Side-chain swaps in a nanobody against the gamma subunit of sulfite reductase

The surface covered by this nanobody is a mostly helical patch on the gamma subunit of sulfite reductase from Megalodesulfovibrio gigas. Aromatic and aliphatic side chains lie there among charged ones, with a short loop between the helices. All structures here are modeled, and every effect on binding is a prediction drawn from them rather than a measurement.

The target sequence is: AVVEFAGSAFEVDEDGFLNAFDDWCPEWVKYAKGSEGIGAGSADHQKIIDFLQDYYKANGIAPMVRILSKVTGFKLKQIYELFPSGPGKGACKMAGLPKPTGCV

The starting nanobody is: QVKLQQSGGGLVQPGGSLRLSCAASESIFRFDLMGWYRQAPGNQRELVATIYSPSLINYADSVKGRFTISRDNAKNTVYLQMNNLEPGDTAVYYCNLFRIFPNGETEDYWGQGTQVTVSS

Backbone model:
């Protein structure tokens, strides 16, 4: 499917995740923040997004939630407060990562 | 196996300062989370500070503004600068390296512990 936002077009899967990680850009983040209902977000949102990006660039997979929580210092409850759709559909999607698999 | 060798610590009066050091026997990886924990008698070990990168550092509320964690990857060393020390900071301080492997598996390595005593 294709999502158009602010003059950009994004190819997404059936769950709204970016098809290609390399298509991730600031406009994607603005779109995803709107969809999540968080407006401009906060420095805490950016911390999580930046770590997810860094981790995926190096490892080719999303980090487990335990690793995300340990490194960022945010407990799972805090992650849901920041991203109402949770670490997968909220944070990973916004960071341009593919739909998480194998995460518990 | 990574070995962590701690140095620093000792006895200091309230309001004083100490700097703790922790040197790793091997290169520190990009994704290693380095940190300091402490344990007072009769209490559980508690987090003091962690550092993943200069922009991703966490502190316990009780030490915010007084303690500063830093790392020098070229020297494979993490530091804890402790200022304005209080009697409640008295504990054995442990260095930790939390290693994250590409497959998502993790390992913890711990230093031997360094006593910090804040007493008048």
């Amino acid at each position: 499917a294709v999502v158009e936002f602010a003059g950009s077009a994004f190819e997404v899967d059936e769950d709204g995740f970016l098809n290609a990680f390399d298509d991730w850009c600031p406009e994607w983040v603005k779109y995803a923040k709107g969809s999540e209902g968080i407006g401009a977000g906060s420095a805490d949102h950016q911390k999580i997004i930046d770590f997810l990006q860094d981790y995926y660039k190096a490892n080719g997979i999303a980090p487990m939630v335990r690793i995300l929580s340990k490194v960022t210092g945010f407990k799972l409850k805090q992650i849901y407060e920041l991203f109402p759709s949770g670490p997968g559909k909220g944070a990973c999607k916004m960071a341009g990562l593919p739909k998480p698999t194998g995460c518990v | 196996q990574v070995k962590l060798q701690q140095s620093g610590g000792g006895l200091v009066q309230p309001g004083g300062s100490l700097r703790l050091s922790c040197a790793a026997s091997e290169s520190i990886f990009r994704f290693d989370l380095m940190g300091w924990y402490r344990q007072a008698p009769g209490n559980q070990r508690e987090l003091v500070a962690t550092i993943y990168s200069p922009s991703l550092i966490n502190y316990a509320d009780s030490v915010k503004g007084r303690f500063t964690i830093s790392r020098d990857n070229a020297k494979n060393t993490v530091y804890l600068q402790m200022n304005n020390l209080e009697p409640g900071d008295t504990a054995v301080y442990y260095c930790n390296l939390f290693r994250i492997f590409p497959n998502g598996e993790t390992e913890d390595y711990w230093g031997q512990g360094t006593q910090v005593t804040v007493s008048s």

Numbering runs sequentially along each chain, without an antibody scheme. Each variant is built on the best design so far, the incumbent, and compared with it.

The first variant changes Leu56 to Phe in the binder's CDR2, where the leucine rests against target Phe51, Val71 and Thr72. Predicted affinity falls. The ring lies against Lys47, Asp50 and Phe51 instead, and binder Tyr52 loses its hydrogen bond to target Asp54. The larger side chain probably cannot fit where the leucine sits.

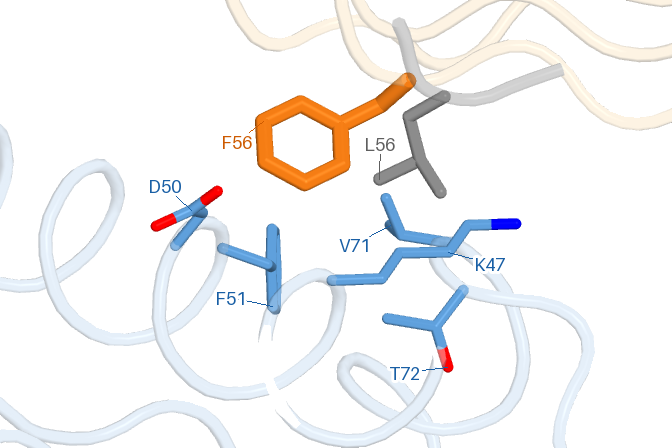
Leu56 to Phe near target Phe51, Val71 and Thr72, with the old side chain gray, the new one orange and target residues blue. These views use one predicted model apiece and draw its polar contacts as dashes; the text counts only contacts that most of the models share.

Next come Arg30 to Tyr in CDR1 and Thr106 to Ile in CDR3. The arginine forms a salt bridge with target Asp54, and the threonine touches target Ile67. Predicted affinity falls sharply. The model cannot place this nanobody reliably, so although the lost charge is a plausible cause, neither swap can be singled out.

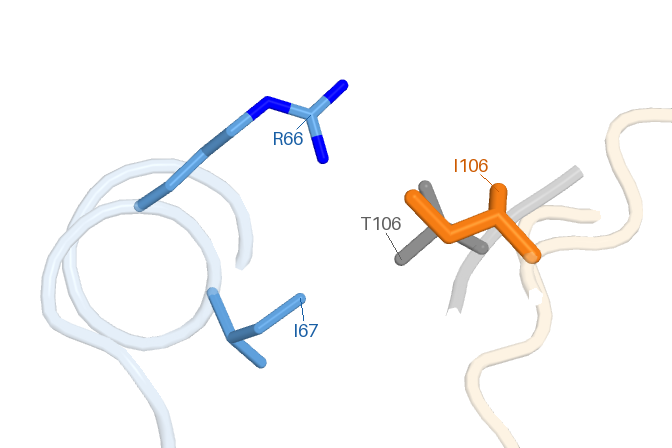
Thr106 to Ile beside target Arg66 and Ile67.

Gly104 to Asn adds a side chain to a CDR3 position that only grazes target Tyr55 and Ile67. Predicted affinity rises, and this variant becomes the incumbent. Asn104 hydrogen-bonds to the backbone of target Ala62 and Met64, nestles against Pro63, Met64 and Ile67, and bonds to Tyr55 through its own backbone. Nearby, binder Phe101 gains a backbone hydrogen bond to Tyr55, and Pro102 meets target Asn59. A short amide can both donate and accept hydrogen bonds, which likely suits the exposed backbone of the target loop.

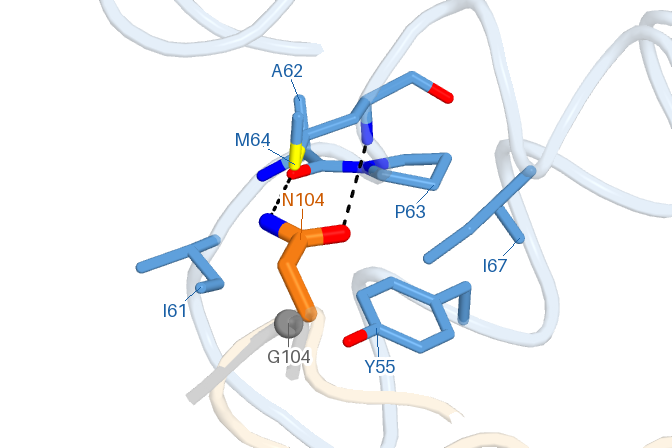
Gly104 to Asn with target Tyr55, the Ile61 to Met64 loop and Ile67.

The following variant changes Ile57 to Trp in CDR2, a residue whose backbone hydrogen-bonds to target Lys47. Predicted affinity holds steady, so the incumbent stays. Tryptophan keeps the same bond, and its ring apparently finds nothing to engage.

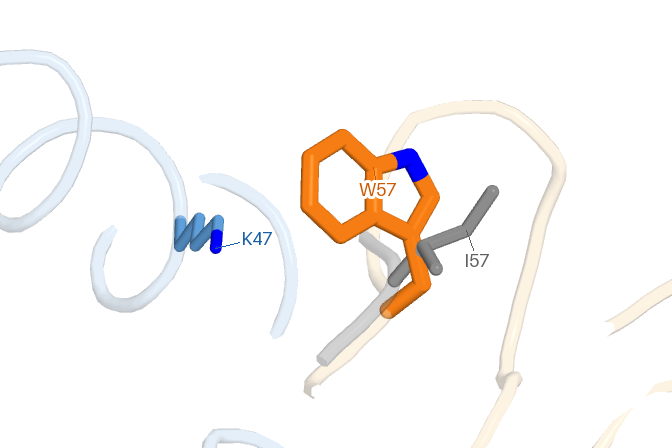
Ile57 to Trp near target Lys47.

Phe31 to Met and Tyr52 to Leu replace two binder rings together. Phe31, in CDR1, lies against target Asp54, Tyr55 and Ala58, while Tyr52, in CDR2, covers Phe51 and Val71 and hydrogen-bonds to Asp54. There is little change in predicted affinity, and neither swap is kept. Met31 touches only Tyr55, and Leu52 retains Phe51 and Val71 without the hydrogen bond. Nonpolar coverage may matter more here than the rings themselves, though shifts in the CDR3 contacts complicate that reading.

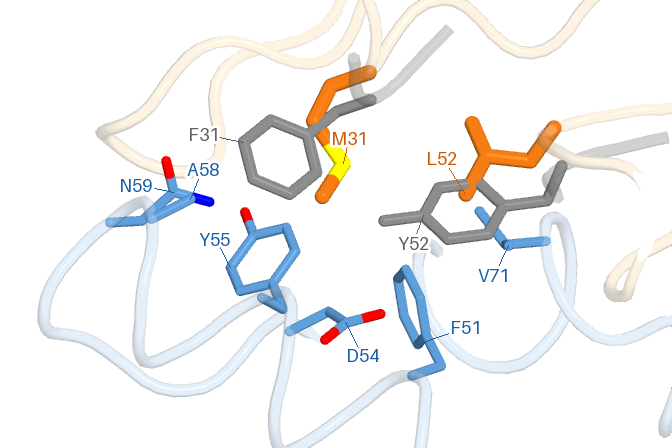
Phe31 to Met and Tyr52 to Leu over target Phe51, Asp54, Tyr55, Ala58 and Val71.

Ile57 to Asn puts a small polar residue at the binder position whose backbone meets target Lys47. Predicted affinity is again about level. The bond persists, as it does with tryptophan, suggesting that this side chain contributes little to the interface.

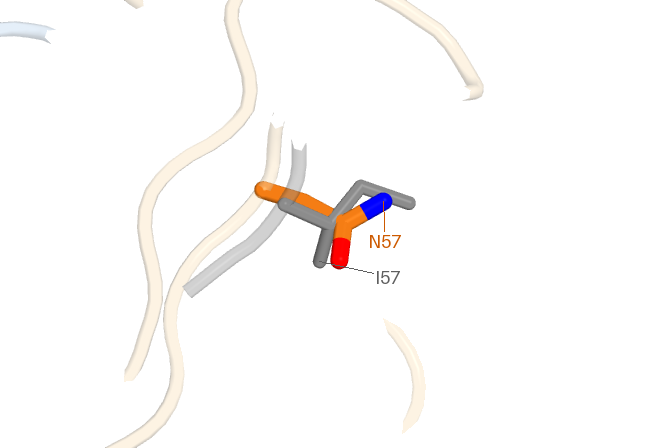
Ile57 to Asn, with no target residue close enough to be drawn.

Leu56 to Asn replaces a binder side chain that, in the incumbent, touches target Lys47, Val71 and Thr72. The swap leaves predicted affinity essentially unchanged and is not retained. Asn56 lies along Lys47 and hydrogen-bonds to its backbone, while binder Asn58 loses a bond to Thr72. The new polar contact may offset what is given up, with an uncharged residue of roughly leucine's size.

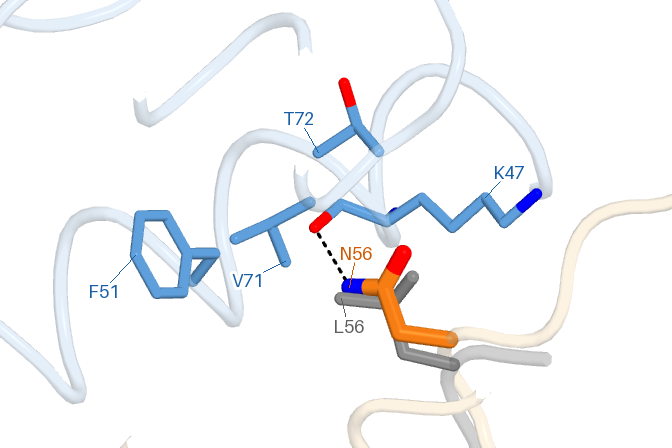
Leu56 to Asn among target Lys47, Phe51, Val71 and Thr72.

The next variant pairs Asn58 to Glu in CDR2 with Phe101 to Val in CDR3. Asn58 hydrogen-bonds to the backbone of target Val71 and Thr72, and the backbone of Phe101 bonds to target Tyr55. A large fall in predicted affinity follows. Glu58 forms a salt bridge with Lys47 and touches Thr72, but the backbone bonds are gone, and Val101 makes no lasting contact. A carboxylate cannot donate hydrogen bonds as an amide does, which may explain part of the loss, although either swap could be responsible.

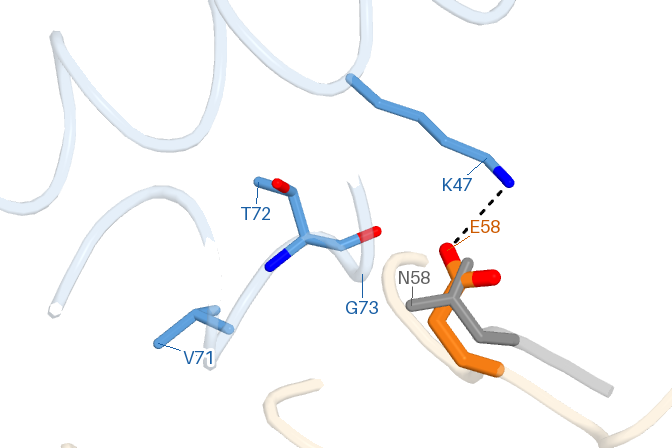
Asn58 to Glu with target Lys47, Val71, Thr72 and Gly73.

Asn104 to Phe and Thr106 to Trp both lie in CDR3. The asparagine bonds to target Tyr55 and the loop backbone, while the threonine touches Ile67 and, in the incumbent, hydrogen-bonds to Arg66. Predicted affinity falls steeply. No dependable binding arrangement emerges, so crowding by the rings and the loss of polar contacts remain only likely explanations.

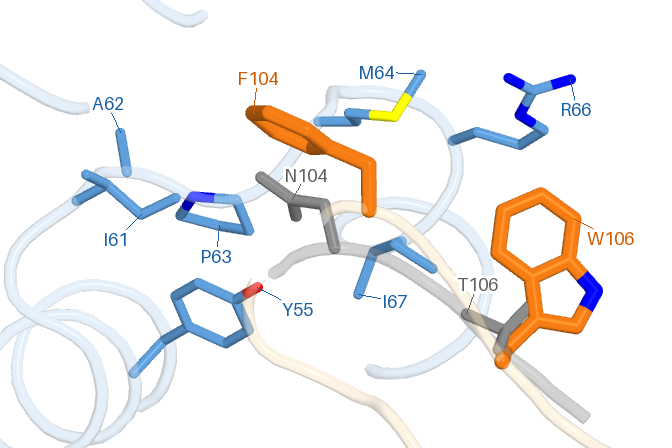
Asn104 to Phe and Thr106 to Trp by target Tyr55, the Ile61 to Met64 loop, Arg66 and Ile67.

Leu56 to Asp and Asn58 to Arg put opposite charges into CDR2, where the leucine touches target Lys47, Val71 and Thr72 and the asparagine bonds to the backbone of the latter two. For this pair, predicted affinity falls. Asp56 makes a salt bridge with Lys47, and Arg58 reaches Gly73, but both leave Val71 and Thr72. The salt bridge apparently does not repay the close fit that is lost.

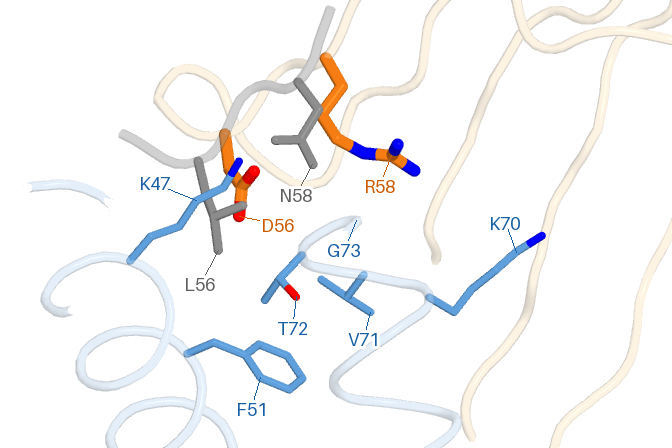
Leu56 to Asp and Asn58 to Arg near target Lys47, Phe51 and Lys70 through Gly73.

Ile100 to Pro is combined with Phe101 to Val in CDR3. Ile100 sits against target Tyr55 and Ile67, and Phe101 offers its backbone to Tyr55. The result is a fall in predicted affinity. Pro100 keeps the same neighbors, but Val101 only brushes Tyr55 and Asn59, and contacts in the other binder loops slip. Both new residues restrict backbone shape, so either might distort CDR3.

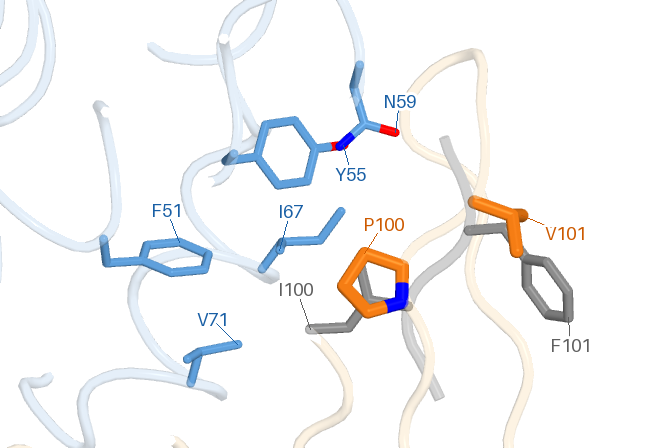
Ile100 to Pro and Phe101 to Val near target Phe51, Tyr55, Asn59, Ile67 and Val71.

Arg30 to Trp replaces the binder's salt-bridge partner for target Asp54, and Leu56 to Glu replaces the side chain touching target Lys47, Val71 and Thr72. Predicted affinity falls by a wide margin. Trp30 touches Ala58, while its neighbor Phe31 loses Asp54, Tyr55 and Ala58. Glu56 lies against Lys47, Phe51 and Val71 without forming a salt bridge. A displaced CDR1 and an unpaired charge beside nonpolar surface could each contribute.

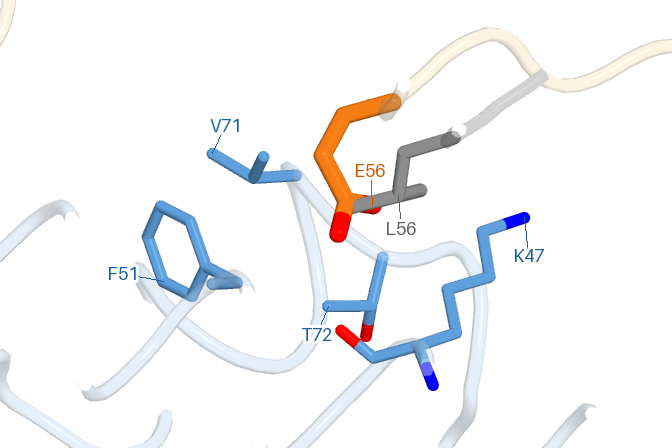
Leu56 to Glu among target Lys47, Phe51, Val71 and Thr72.

Thr106 to Lys alters the CDR3 residue that bonds to target Arg66 and touches Ile67. Here predicted affinity falls. The lysine makes neither contact and brings its positive charge close to Arg66, so repulsion probably adds to the loss.

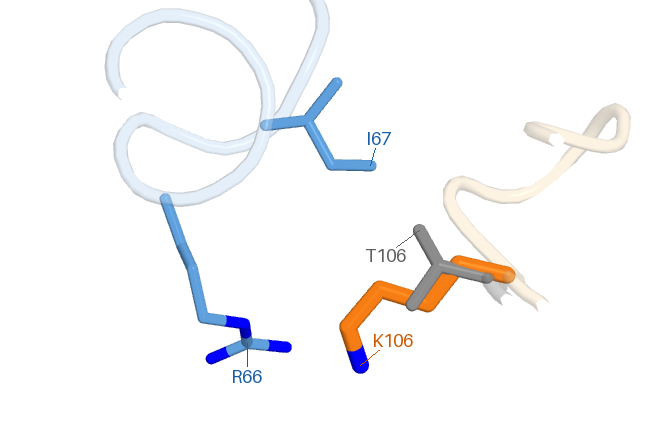
Thr106 to Lys beside target Arg66 and Ile67.

Leu56 to Asp returns, now with Phe98 to Trp in CDR3. The leucine touches target Lys47, Val71 and Thr72, and Phe98 lies against target Lys70. Predicted affinity falls with this combination. Trp98 extends to Ile67, and Asp56 again pairs with Lys47, but binder Ile57, Asn58 and Phe101 each lose hydrogen bonding. Since both Asp56 variants fare similarly, the aspartate is a reasonable suspect, though it is never tested alone.

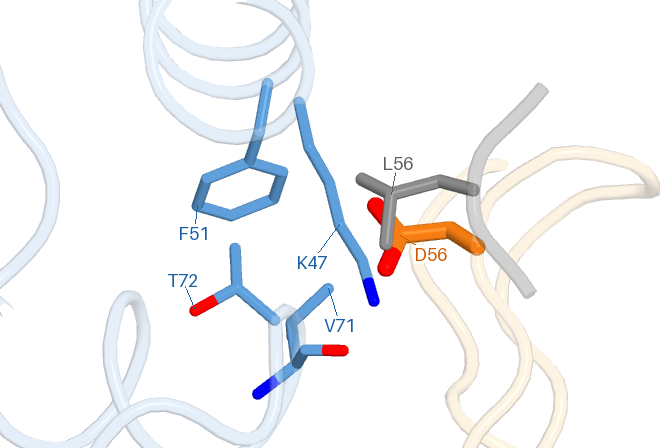
Leu56 to Asp among target Lys47, Phe51, Val71 and Thr72.

Ser55 to Lys changes a CDR2 residue in only glancing contact with target Lys47 and Asp50. Predicted affinity hardly moves, and the incumbent stands. The lysine finds no stable partner, probably because this rim position lets it extend into solvent.

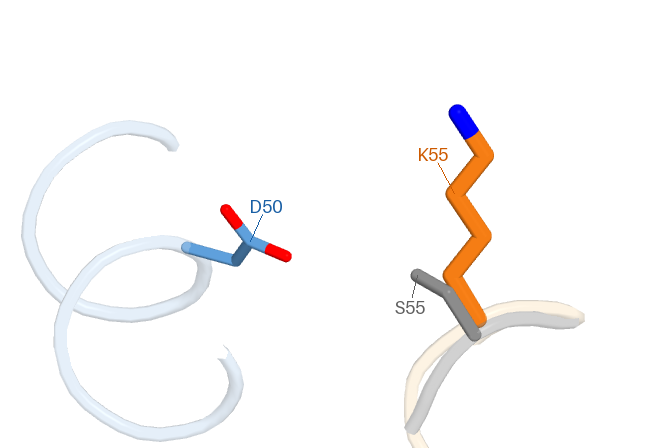
Ser55 to Lys near target Asp50.

Asn104 to Arg lengthens the CDR3 side chain that bonds to the backbone of target Ala62 and Met64 and fits against Pro63 and Ile67. With this single swap, predicted affinity falls. Arg104 has no persistent target contact, and binder Phe101 and Thr106 lose their hold on Tyr55 and Ile67, respectively. Hydrogen-bonding capacity alone seems insufficient, since the site appears to need asparagine's short reach too.

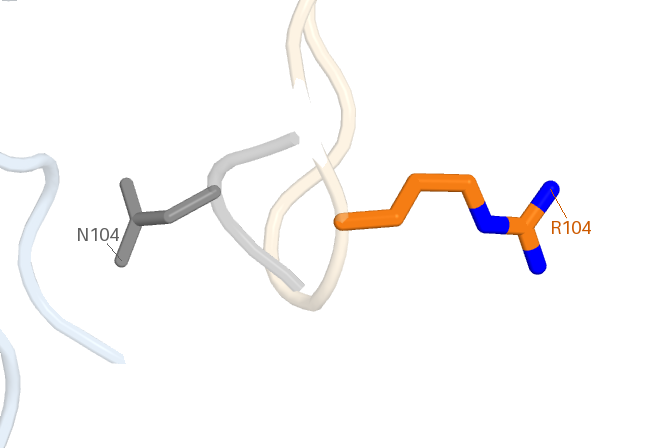
Asn104 to Arg, with the old binder laid onto the new pose and no target residue close enough to be drawn.

Tyr52 to Phe in CDR2 accompanies Pro102 to Ser in CDR3. Tyr52 covers target Phe51 and Val71 and bonds to Asp54, while Pro102 touches target Asn59 and bonds to Tyr55 through its backbone. Predicted affinity rises, and both swaps enter the incumbent. Phe52 keeps the nonpolar contacts without the Asp54 bond, Ser102 keeps the proline's contacts, and binder Phe31 now reaches target Phe51. Tighter aromatic packing or a less constrained CDR3 might account for the gain, but the two swaps are not separated.

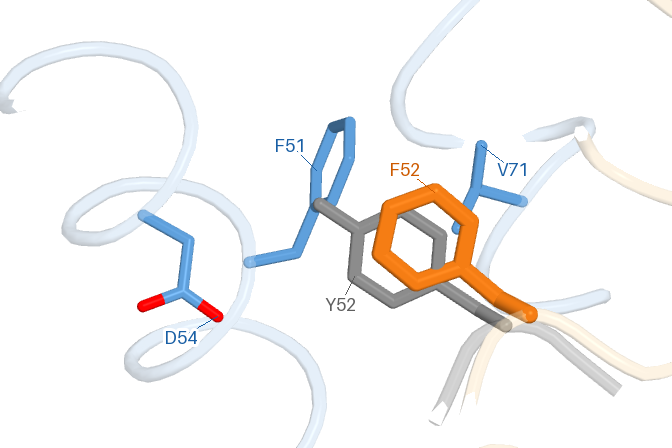
Tyr52 to Phe with target Phe51, Asp54 and Val71.

Phe101 to Tyr adds a hydroxyl to the CDR3 residue whose backbone bonds to target Tyr55. Predicted affinity stays about where it is, and phenylalanine is retained. The bond survives, and the hydroxyl finds no target partner, which likely explains the indifference.

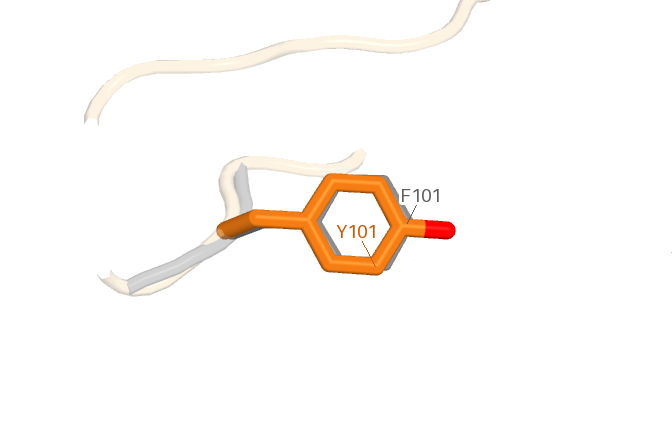
Phe101 to Tyr, with no target residue close enough to be drawn.

The best design overall carries Tyr52 to Phe, Pro102 to Ser and Gly104 to Asn. Its predicted affinity is far above that of the start, although the modeled interface is only moderately certain.

Its sequence is: QVKLQQSGGGLVQPGGSLRLSCAASESIFRFDLMGWYRQAPGNQRELVATIFSPSLINYADSVKGRFTISRDNAKNTVYLQMNNLEPGDTAVYYCNLFRIFSNNETEDYWGQGTQVTVSS

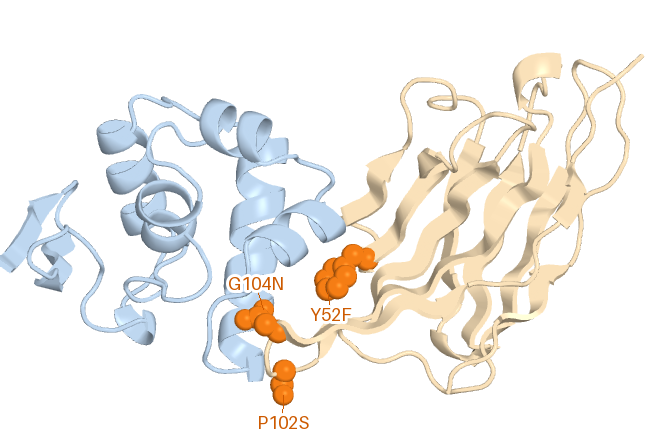
The whole final complex, with the target pale blue, the binder pale orange and the side chains that differ from the start as orange spheres.

The predictions favor a binder that covers target Phe51, Tyr55, Ile67 and Val71 with nonpolar side chains, here Phe31, Phe52 and Ile100, while Leu33, Tyr37 and Phe98 surround target Lys70. Around this core they favor short, neutral polar residues: Asn104 for the backbone of target Ala62 and Met64, Asn58 for that of Val71 and Thr72, and Thr106 beside Arg66. The clearest single gain comes from Asn104. Binder position 56 suits a medium-sized, uncharged residue, position 101 accepts either Phe or Tyr, and positions 55 and 57 tolerate the changes tried.

The predictions disfavor Phe at binder position 56 and long positive side chains at 104 or 106. On the weaker evidence of paired swaps, they also argue against acids in CDR2 near target Lys47, valine at 101, and large rings at 30, 104 or 106.